Mutational review of a minibinder against a Rhizobium/Agrobacterium N-acetyltransferase domain protein

The target was an N-acetyltransferase domain-containing protein from the Rhizobium/Agrobacterium group, and the sequence used may represent one domain of it. Its site combined an accessible strand edge with a neighbouring hydrophobic surface, formed largely by helices and bordered by charged residues.

Target sequence: MIVSEPRAEIAAWVGGRIGVSFHPPYTTLAHVDRGRIIAGFVFNVWTAHDVEISLAADRLTLTVMRSVFGYVVHQLGCRRATARTRADNFDAQTMLARLGARLEGRQKAYFGDCDGLLYAIMKEDFPYGLDTEGPQGA

Starting minibinder, 78 residues: MTEEEKKFEERIKALRELMEELGLSEEKIEKGIEIARENPDELEDDDDLEAFVDYAKYADDPDFVSLFYLFRKPFTLH

This is the structural model for those sequences.
Amino acid sequence: MIVSEPRAEIAAWVGGRIGVSFHPPYTTLAHVDRGRIIAGFVFNVWTAHDVEISLAADRLTLTVMRSVFGYVVHQLGCRRATARTRADNFDAQTMLARLGARLEGRQKAYFGDCDGLLYAIMKEDFPYGLDTEGPQGA
Amino acid sequence: MTEEEKKFEERIKALRELMEELGLSEEKIEKGIEIARENPDELEDDDDLEAFVDYAKYADDPDFVSLFYLFRKPFTLH
């Protein structure tokens, strides 16, 4: 089940896994199964066209990702999302590439001990479709 | 057969029936069943059936097979 609330709980769960604290304004989504968060998403730093996504997951599915991108496109009205990962996180880089993301930049020492890699995910580039309406109430 | 094994086989049957209803070829169905049997602890989540249906649909695409295994690992982005 995909939920959008409570935002503070979802953001804290994600932030605990990443090692940061999220401060409003933000919105959230979570994949919850049997009362447990399996994946959490934090959306912030909006423009009319772009949103930044942070996430933590024990596992993902295409269904969850279709819902996340459906939310970005249909609820937030964005045509793209920005994701960032560590330059030494090769699994994340491979996953982003398979999801249709493109590398846009490298931020020197963004994580202190490691550069950040900036990716864009355009709505037209997601290879497995997206939900028509996206999650409501986020 | 134990009660746990009976429940697992019932979920395998449900997965096969779902793939048959979606019109997947027998070859694709067998690939989906094979990966589900290799991951028996992952059929207890209500969303797991859909993950194995997606595997069955896209198993011929090596980019998707790579993504499927990456999705099964703990993961973060910031």

All structures and effects on binding described here were computed, and none should be taken as an experimental observation.

In the starting model, the binder's third and fourth helices lay against the target, with binder Tyr58, Phe64, Leu67 and Phe71 covering a surface that included target Leu62, Met95 and Tyr128. A short strand at the binder's C-terminus paired with the backbone of target Leu55 and Ala57. Each round mutated the binder and was compared with the reference, meaning the best design up to that point.

1. Phe75 to Ile and Leu77 to Ile together gave higher predicted affinity, and the variant became the reference. Both strand positions kept their backbone hydrogen bonds to target Ala57 and Leu55. Ile75 traded packing against target Leu55 for Asp91, Ile77 added target Ala92, and binder Thr76 gained a backbone hydrogen bond to target Asn89. Beta-branched side chains favor an extended backbone, which may have suited this pairing, although neither mutation was tested alone.

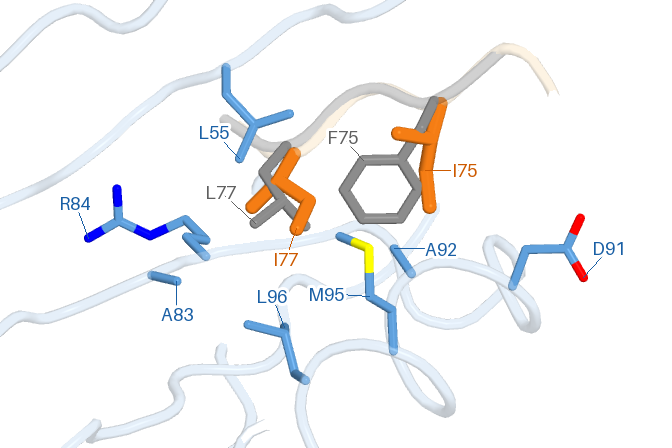
Phe75 to Ile and Leu77 to Ile near target Leu55, Ala92, Met95 and Leu96, with old side chains gray, new ones orange and target residues blue. Dashes in these pictures mark polar contacts in a single prediction; some don't hold up in repeat predictions, and the text doesn't count them.

2. Tyr58 to Met with Arg72 to Ile was predicted to be severely damaging, and the reference stood. Tyr58, in the third helix, had rested against target Leu62 and Tyr128, while Arg72, in the fourth, had sat near the like charge of target Arg59. The variant could not be placed reliably on the target, so its contacts were unknown. Losing the aromatic ring may have outweighed any relief of repulsion, but either mutation could have been responsible.

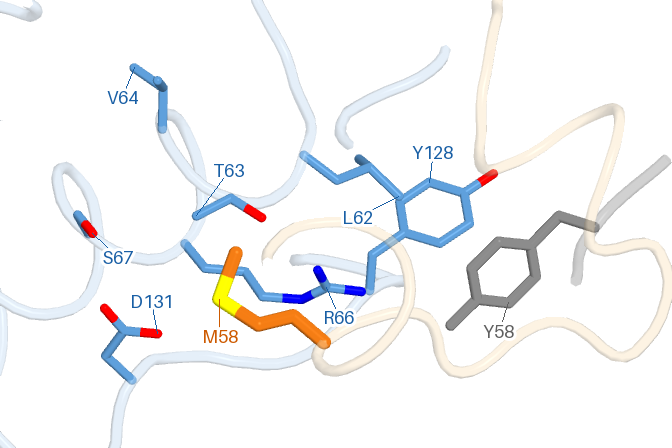
Tyr58 to Met near target Leu62, Arg66 and Tyr128, with the variant superimposed on the earlier design's pose.

3. Lys57 to Phe was predicted to be neutral and was not retained. Neither side chain made a consistent target contact from this third-helix position, so the ring apparently found little to bury itself against. A new salt bridge between binder Glu44 and target Arg34 brought no evident advantage.

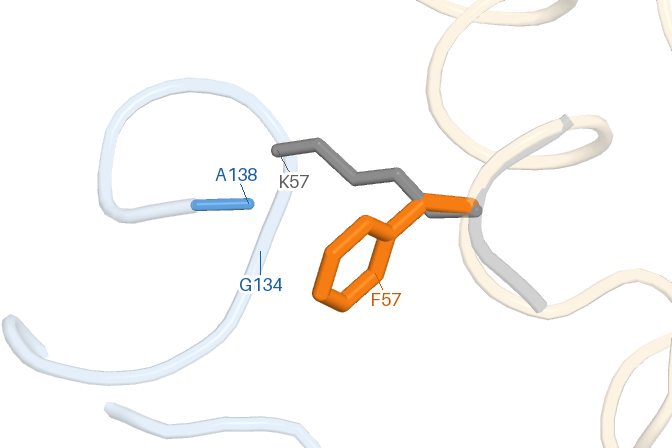
Lys57 to Phe with target Gly134 and Ala138.

4. The combination of Glu44 to Lys, Ser66 to Glu and His78 to Asn was predicted to be beneficial, and all three were carried forward. In the fourth helix, Ser66 had only grazed target Thr94 and Arg98, whereas the longer, acidic Glu66 packed against the threonine and formed a salt bridge with the arginine. Loop position 44 lost a marginal contact with target Arg34. The terminal Asn78 kept hydrogen bonds to target Ser54 and Arg84 but no longer reached target Val20 and Phe22. The new charge pair was a plausible, unproven source of the gain.

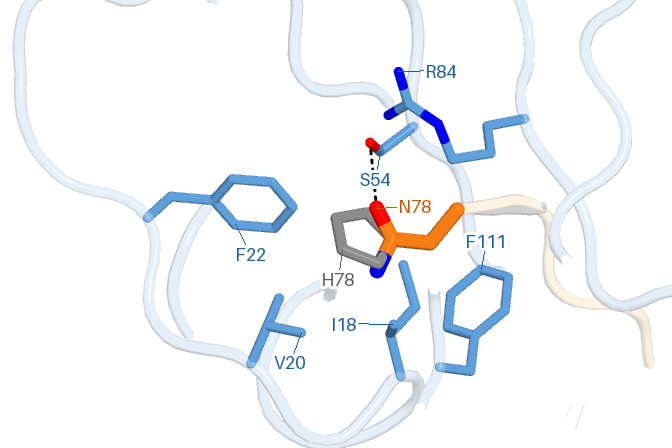
His78 to Asn among target Ile18, Val20, Phe22, Ser54 and Arg84.

5. Asp48 to Glu, Thr76 to Tyr and Asn78 to Trp left predicted affinity about the same, so the reference was kept. Glu48 reached from the third helix to form a salt bridge with target Arg59, but the one between binder Asp45 and target Arg34 disappeared. Tyr76 lost contact with target Arg17, and Trp78 exchanged the hydrogen bond to target Ser54 for packing against target Val20 and Phe111. The gains and losses may have cancelled.

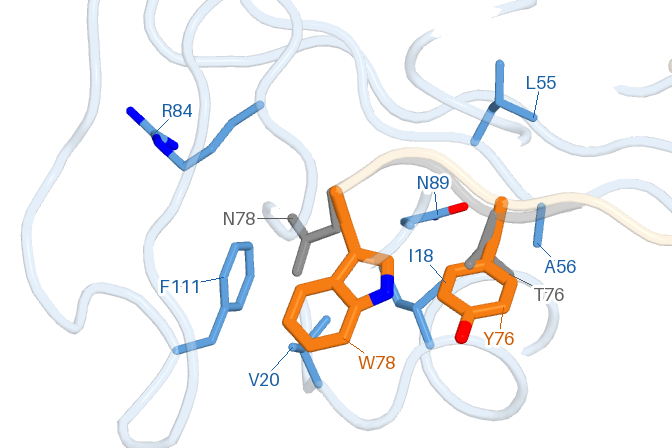
Thr76 to Tyr and Asn78 to Trp near target Ile18, Val20, Ala56 and Phe111.

6. Glu30 to Gln, Asp45 to Ser and Lys57 to Phe were predicted to be tolerated, without gain, and were set aside. Position 30, in the second helix, stayed out of the interface. Ser45 removed a loop charge that had been close to target Asp33 but had also paired with target Arg34, probably giving up attraction along with repulsion. Phe57 this time lay against target Glu133, Gly134 and Pro135, yet that added surface did not lift the combination.

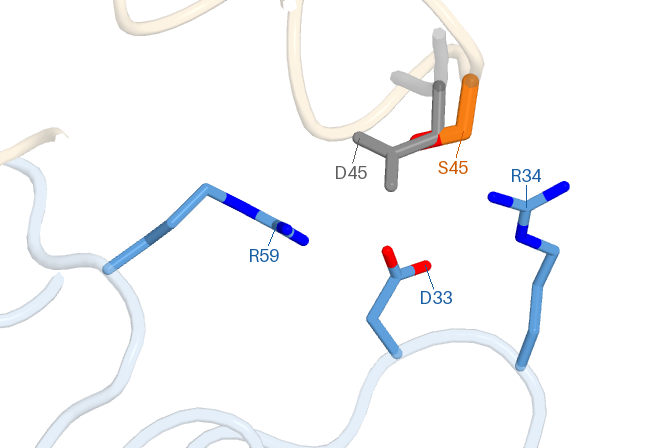
Asp45 to Ser beside target Asp33, Arg34 and Arg59.

7. With Asp54 to Leu, predicted affinity was far lower, and the mutation was rejected. The leucine kept this third-helix position against target Leu62 and also reached target Thr63, while binder Glu50 lost its hydrogen bond and packing with that threonine. A nonpolar side chain may have disrupted a polar edge of the interface, though the contacts only partly explained so large an effect.

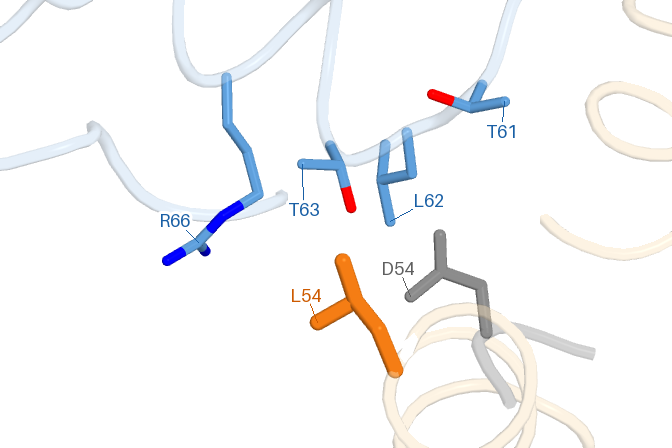
Asp54 to Leu near target Thr61, Leu62, Thr63 and Arg66.

8. Ile35 to Leu was predicted to be advantageous and entered the reference. Neither residue had a stable target contact from the second helix, and the only interface change was a loss of packing between binder Glu50 and target Thr63. The contacts did not explain the gain. Leucine's greater preference for helices may have helped the binder's own fold.

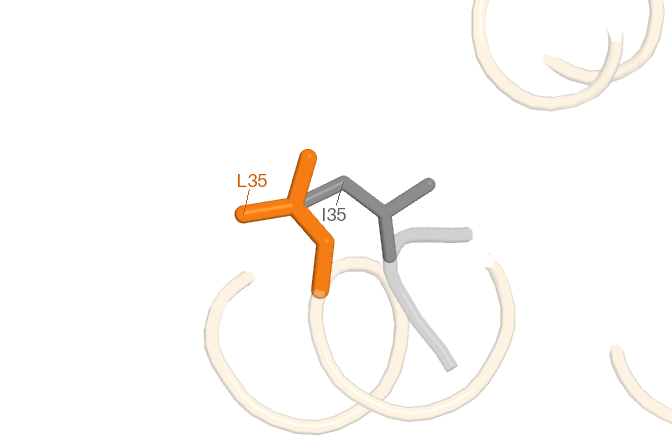
Ile35 to Leu, with no target residue near enough to be shown.

9. Predicted affinity was lower after Glu50 to Arg and Phe71 to Met, and neither was kept. Arg50 lost the glutamate's hydrogen bond to target Thr63. Met71 preserved the backbone hydrogen bond to target Leu60 but no longer touched target Met65 and Met95, suggesting that a flexible chain filled this hydrophobic patch less well than a ring. Either loss could have mattered, and a new salt bridge from binder Asp54 to target Arg66 did not compensate.

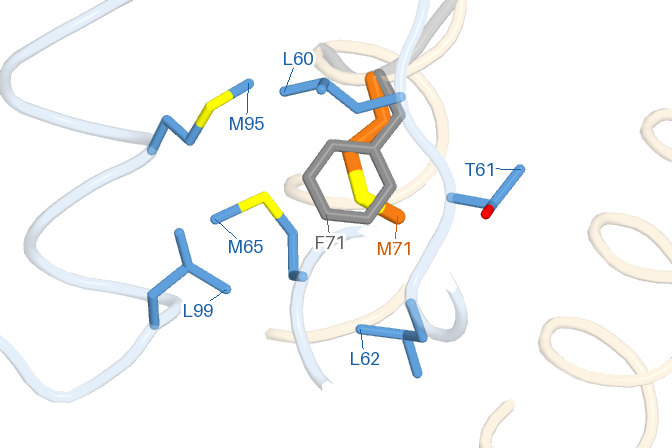
Phe71 to Met among target Leu60, Leu62, Met65 and Met95.

10. Tyr69 to Lys was predicted to be deleterious and was dropped. This fourth-helix position had no persistent target contact with either side chain. Binder Glu66 lost its packing against target Thr94, while binder Glu50 and Asp54 gained interactions, so the interface offered no clear explanation. The tyrosine may have supported packing within the binder.

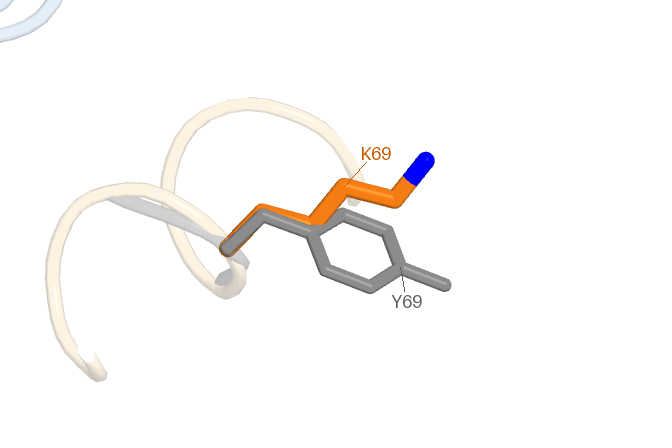
Tyr69 to Lys, with no target residue within drawing distance.

11. Lys57 to Phe with Ala59 to Val yielded higher predicted affinity and a new reference. Lys57 had been near the like charge of target Arg66, whereas Phe57 settled against target Gly134 and Pro135, and binder Leu22 also met that proline. Glycine and proline offer good surfaces for an aromatic ring. However, Phe57 had brought no gain in rounds 3 and 6, so the benefit may have depended on Val59, a loop residue without stable target contact, or on the Leu35 acquired since.

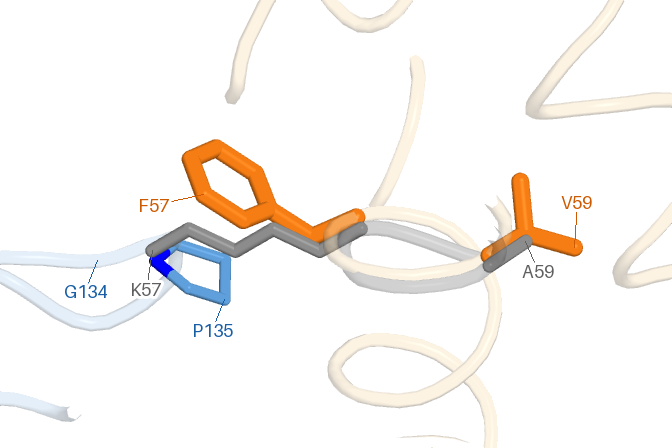
Lys57 to Phe and Ala59 to Val with target Gly134 and Pro135.

12. Phe57 to Trp, Phe71 to Thr and Pro74 to His were together predicted to be strongly deleterious, leaving the reference in place. Trp57 and His74 added hydrogen bonds to the backbone of target Glu133 and Ala57, respectively. Thr71 added one to target Leu60 but lost packing against target Thr61 and Leu62. The polar additions apparently could not replace the Phe71 ring, consistent with round 9, although removing proline may also have loosened the loop leading into the strand.

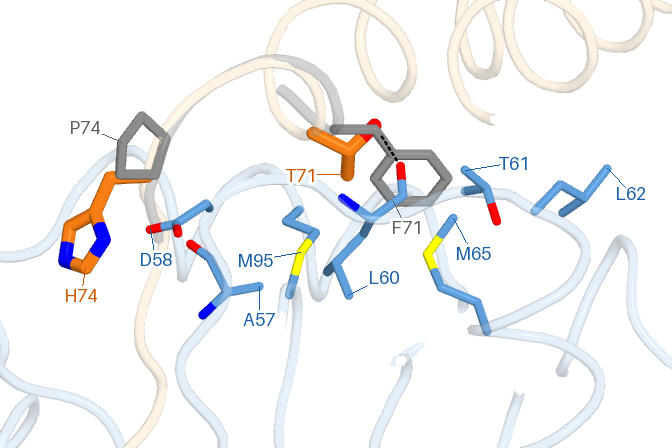
Phe71 to Thr and Pro74 to His near target Ala57, Leu60, Thr61 and Leu62.

13. Glu66 to Ser and Ile75 to Phe, both returns to starting residues, were predicted to be damaging as a pair and were not adopted. Ser66 still touched target Arg98 but lost the salt bridge, as well as the contact with target Thr94. Phe75 regained target Leu55 at the expense of Asp91 and Ala92, and binder Ile77 came away from target Met95. This agreed with rounds 1 and 4 without separating the two positions.

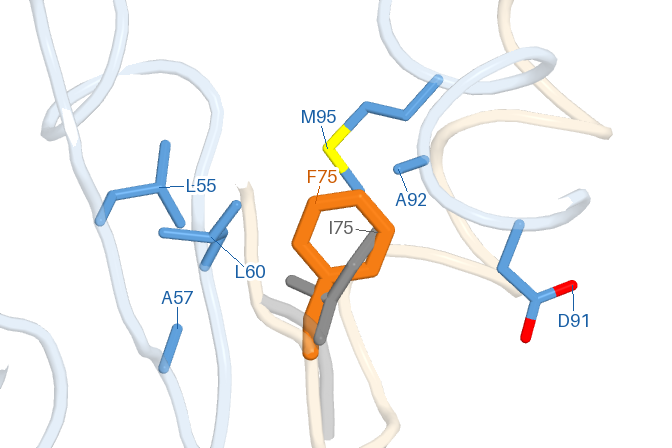
Ile75 to Phe among target Leu55, Asp91, Ala92 and Met95.

14. Tyr58 to Ala combined with Phe64 to Trp gave much lower predicted affinity and was discarded. Ala58 lost the packing against target Leu62 and the hydrogen bond to target Arg66, and only brushed target Tyr128. Trp64 still covered target Leu62 and Tyr128 but lost a backbone hydrogen bond to the latter, while binder Leu22 and Phe57 left target Pro135. Alongside round 2, this suggested that Tyr58 was an anchor, though it was never mutated alone.

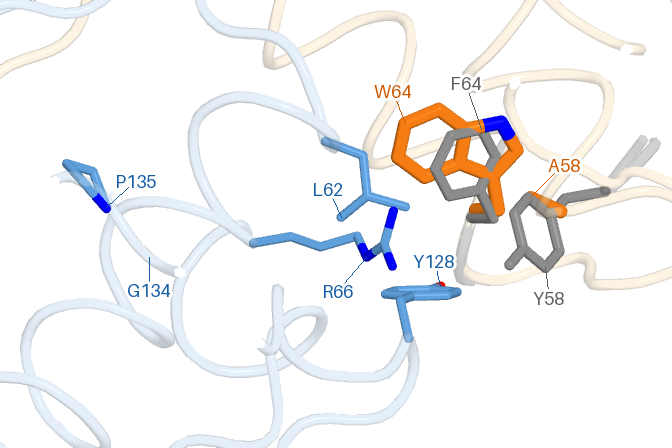
Tyr58 to Ala and Phe64 to Trp near target Leu62, Arg66, Tyr128 and Pro135.

15. Asp63 to Ala and Thr76 to Gly were predicted to be neutral together, and the reference was unchanged. Ala63, in the fourth helix, gave up a salt bridge to target Arg98, perhaps at little cost because binder Glu66 still paired with it. Gly76 lost packing against target Ile18 and Ala56 but kept the backbone hydrogen bond to target Asn89, suggesting that the side chain there contributed little.

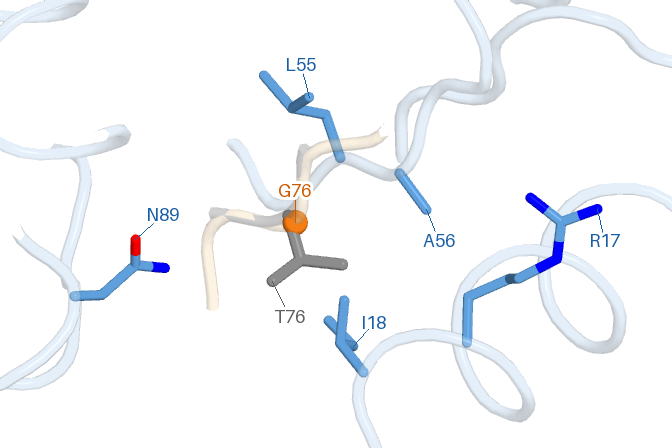
Thr76 to Gly beside target Ile18, Ala56 and Asn89.

16. For Asp48 to Glu with Ile75 to Met, predicted affinity was lower, and both were left behind. Glu48 again formed a salt bridge with target Arg59. Met75 kept the isoleucine's contacts and added target Leu55 and Leu60, while binder Lys73 lost packing against target Asp91. The broader contacts did not account for the decline. Since Glu48 had been part of a neutral combination in round 5, the loss of beta-branching at position 75 seemed the likelier cause.

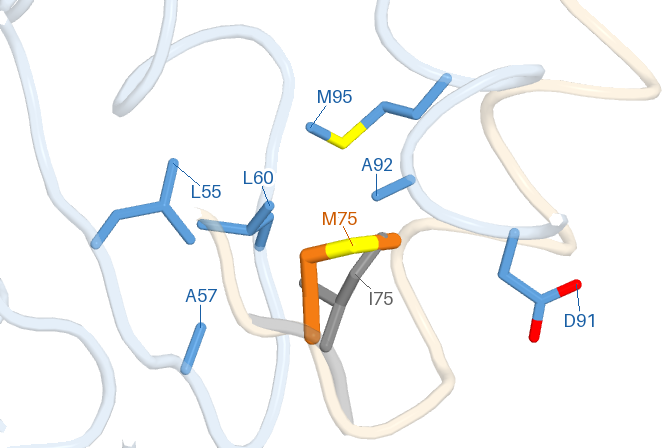
Ile75 to Met among target Leu55, Leu60, Asp91, Ala92 and Met95.

17. Leu67 to Val was predicted to be tolerated, but offered no improvement and was not kept. The shorter side chain held on to target Arg98 and Leu99 while losing target Met95 and Tyr128. Binder Phe71, a helical turn away, gained contact with target Leu99, which may have offset the loss.

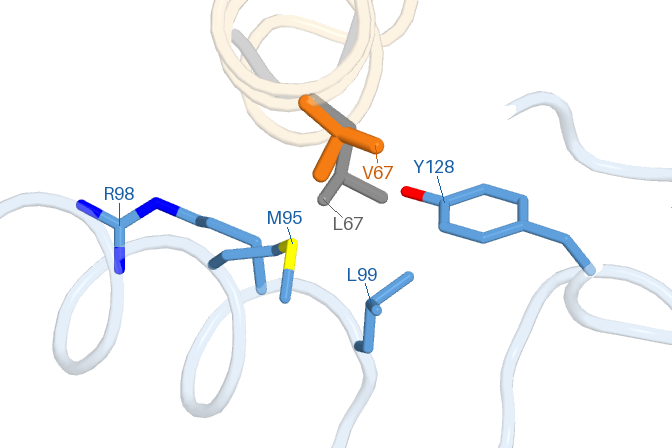
Leu67 to Val near target Met95, Arg98, Leu99 and Tyr128.

The best design overall was the reference from round 11, with far higher predicted affinity than the start and a confidently modelled interface. It carried Ile35 to Leu, Glu44 to Lys, Lys57 to Phe, Ala59 to Val, Ser66 to Glu, Phe75 to Ile, Leu77 to Ile and His78 to Asn.

Final sequence: MTEEEKKFEERIKALRELMEELGLSEEKIEKGIELARENPDELKDDDDLEAFVDYAFYVDDPDFVELFYLFRKPITIN

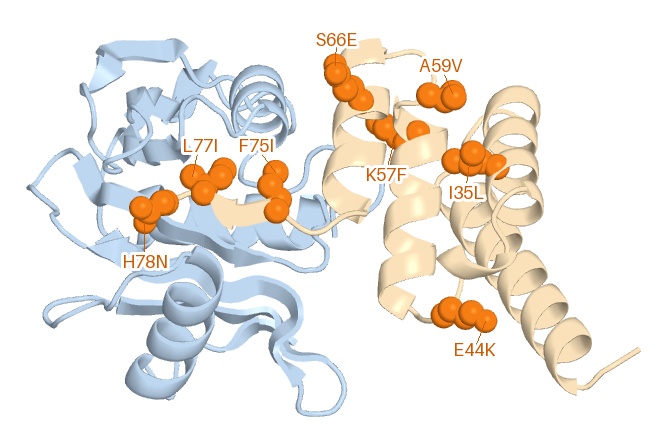
The whole final complex, with the target pale blue, the binder pale orange and side chains that differ from the start as orange spheres.

For this target, the predictions favored a short binder strand paired with the backbone of target Leu55 and Ala57, with isoleucines at binder positions 75 and 77 facing the helix around target Met95. They also favored aromatic cover of the hydrophobic surface: binder Phe71 across target Leu60, Leu62, Met65 and Met95, and binder Tyr58 and Phe64 against target Leu62 and Tyr128. At the rim, the preferred design kept binder Glu50 and Asp54 acidic, paired binder Glu66 with target Arg98, and laid binder Phe57, accompanied by Val59, against target Gly134 and Pro135. Away from the interface, binder Leu35 and Tyr69 were preferred, while binder positions 63, 67, 76 and 78 appeared more permissive.

The predictions disfavored leucine at binder position 54 and lysine at 69, each tested alone. On the less direct evidence of combined mutations, they also argued against removing the ring at binder position 58 or 71 and against phenylalanine or methionine at 75, even where the variant gained hydrogen bonds, salt bridges or packing in return.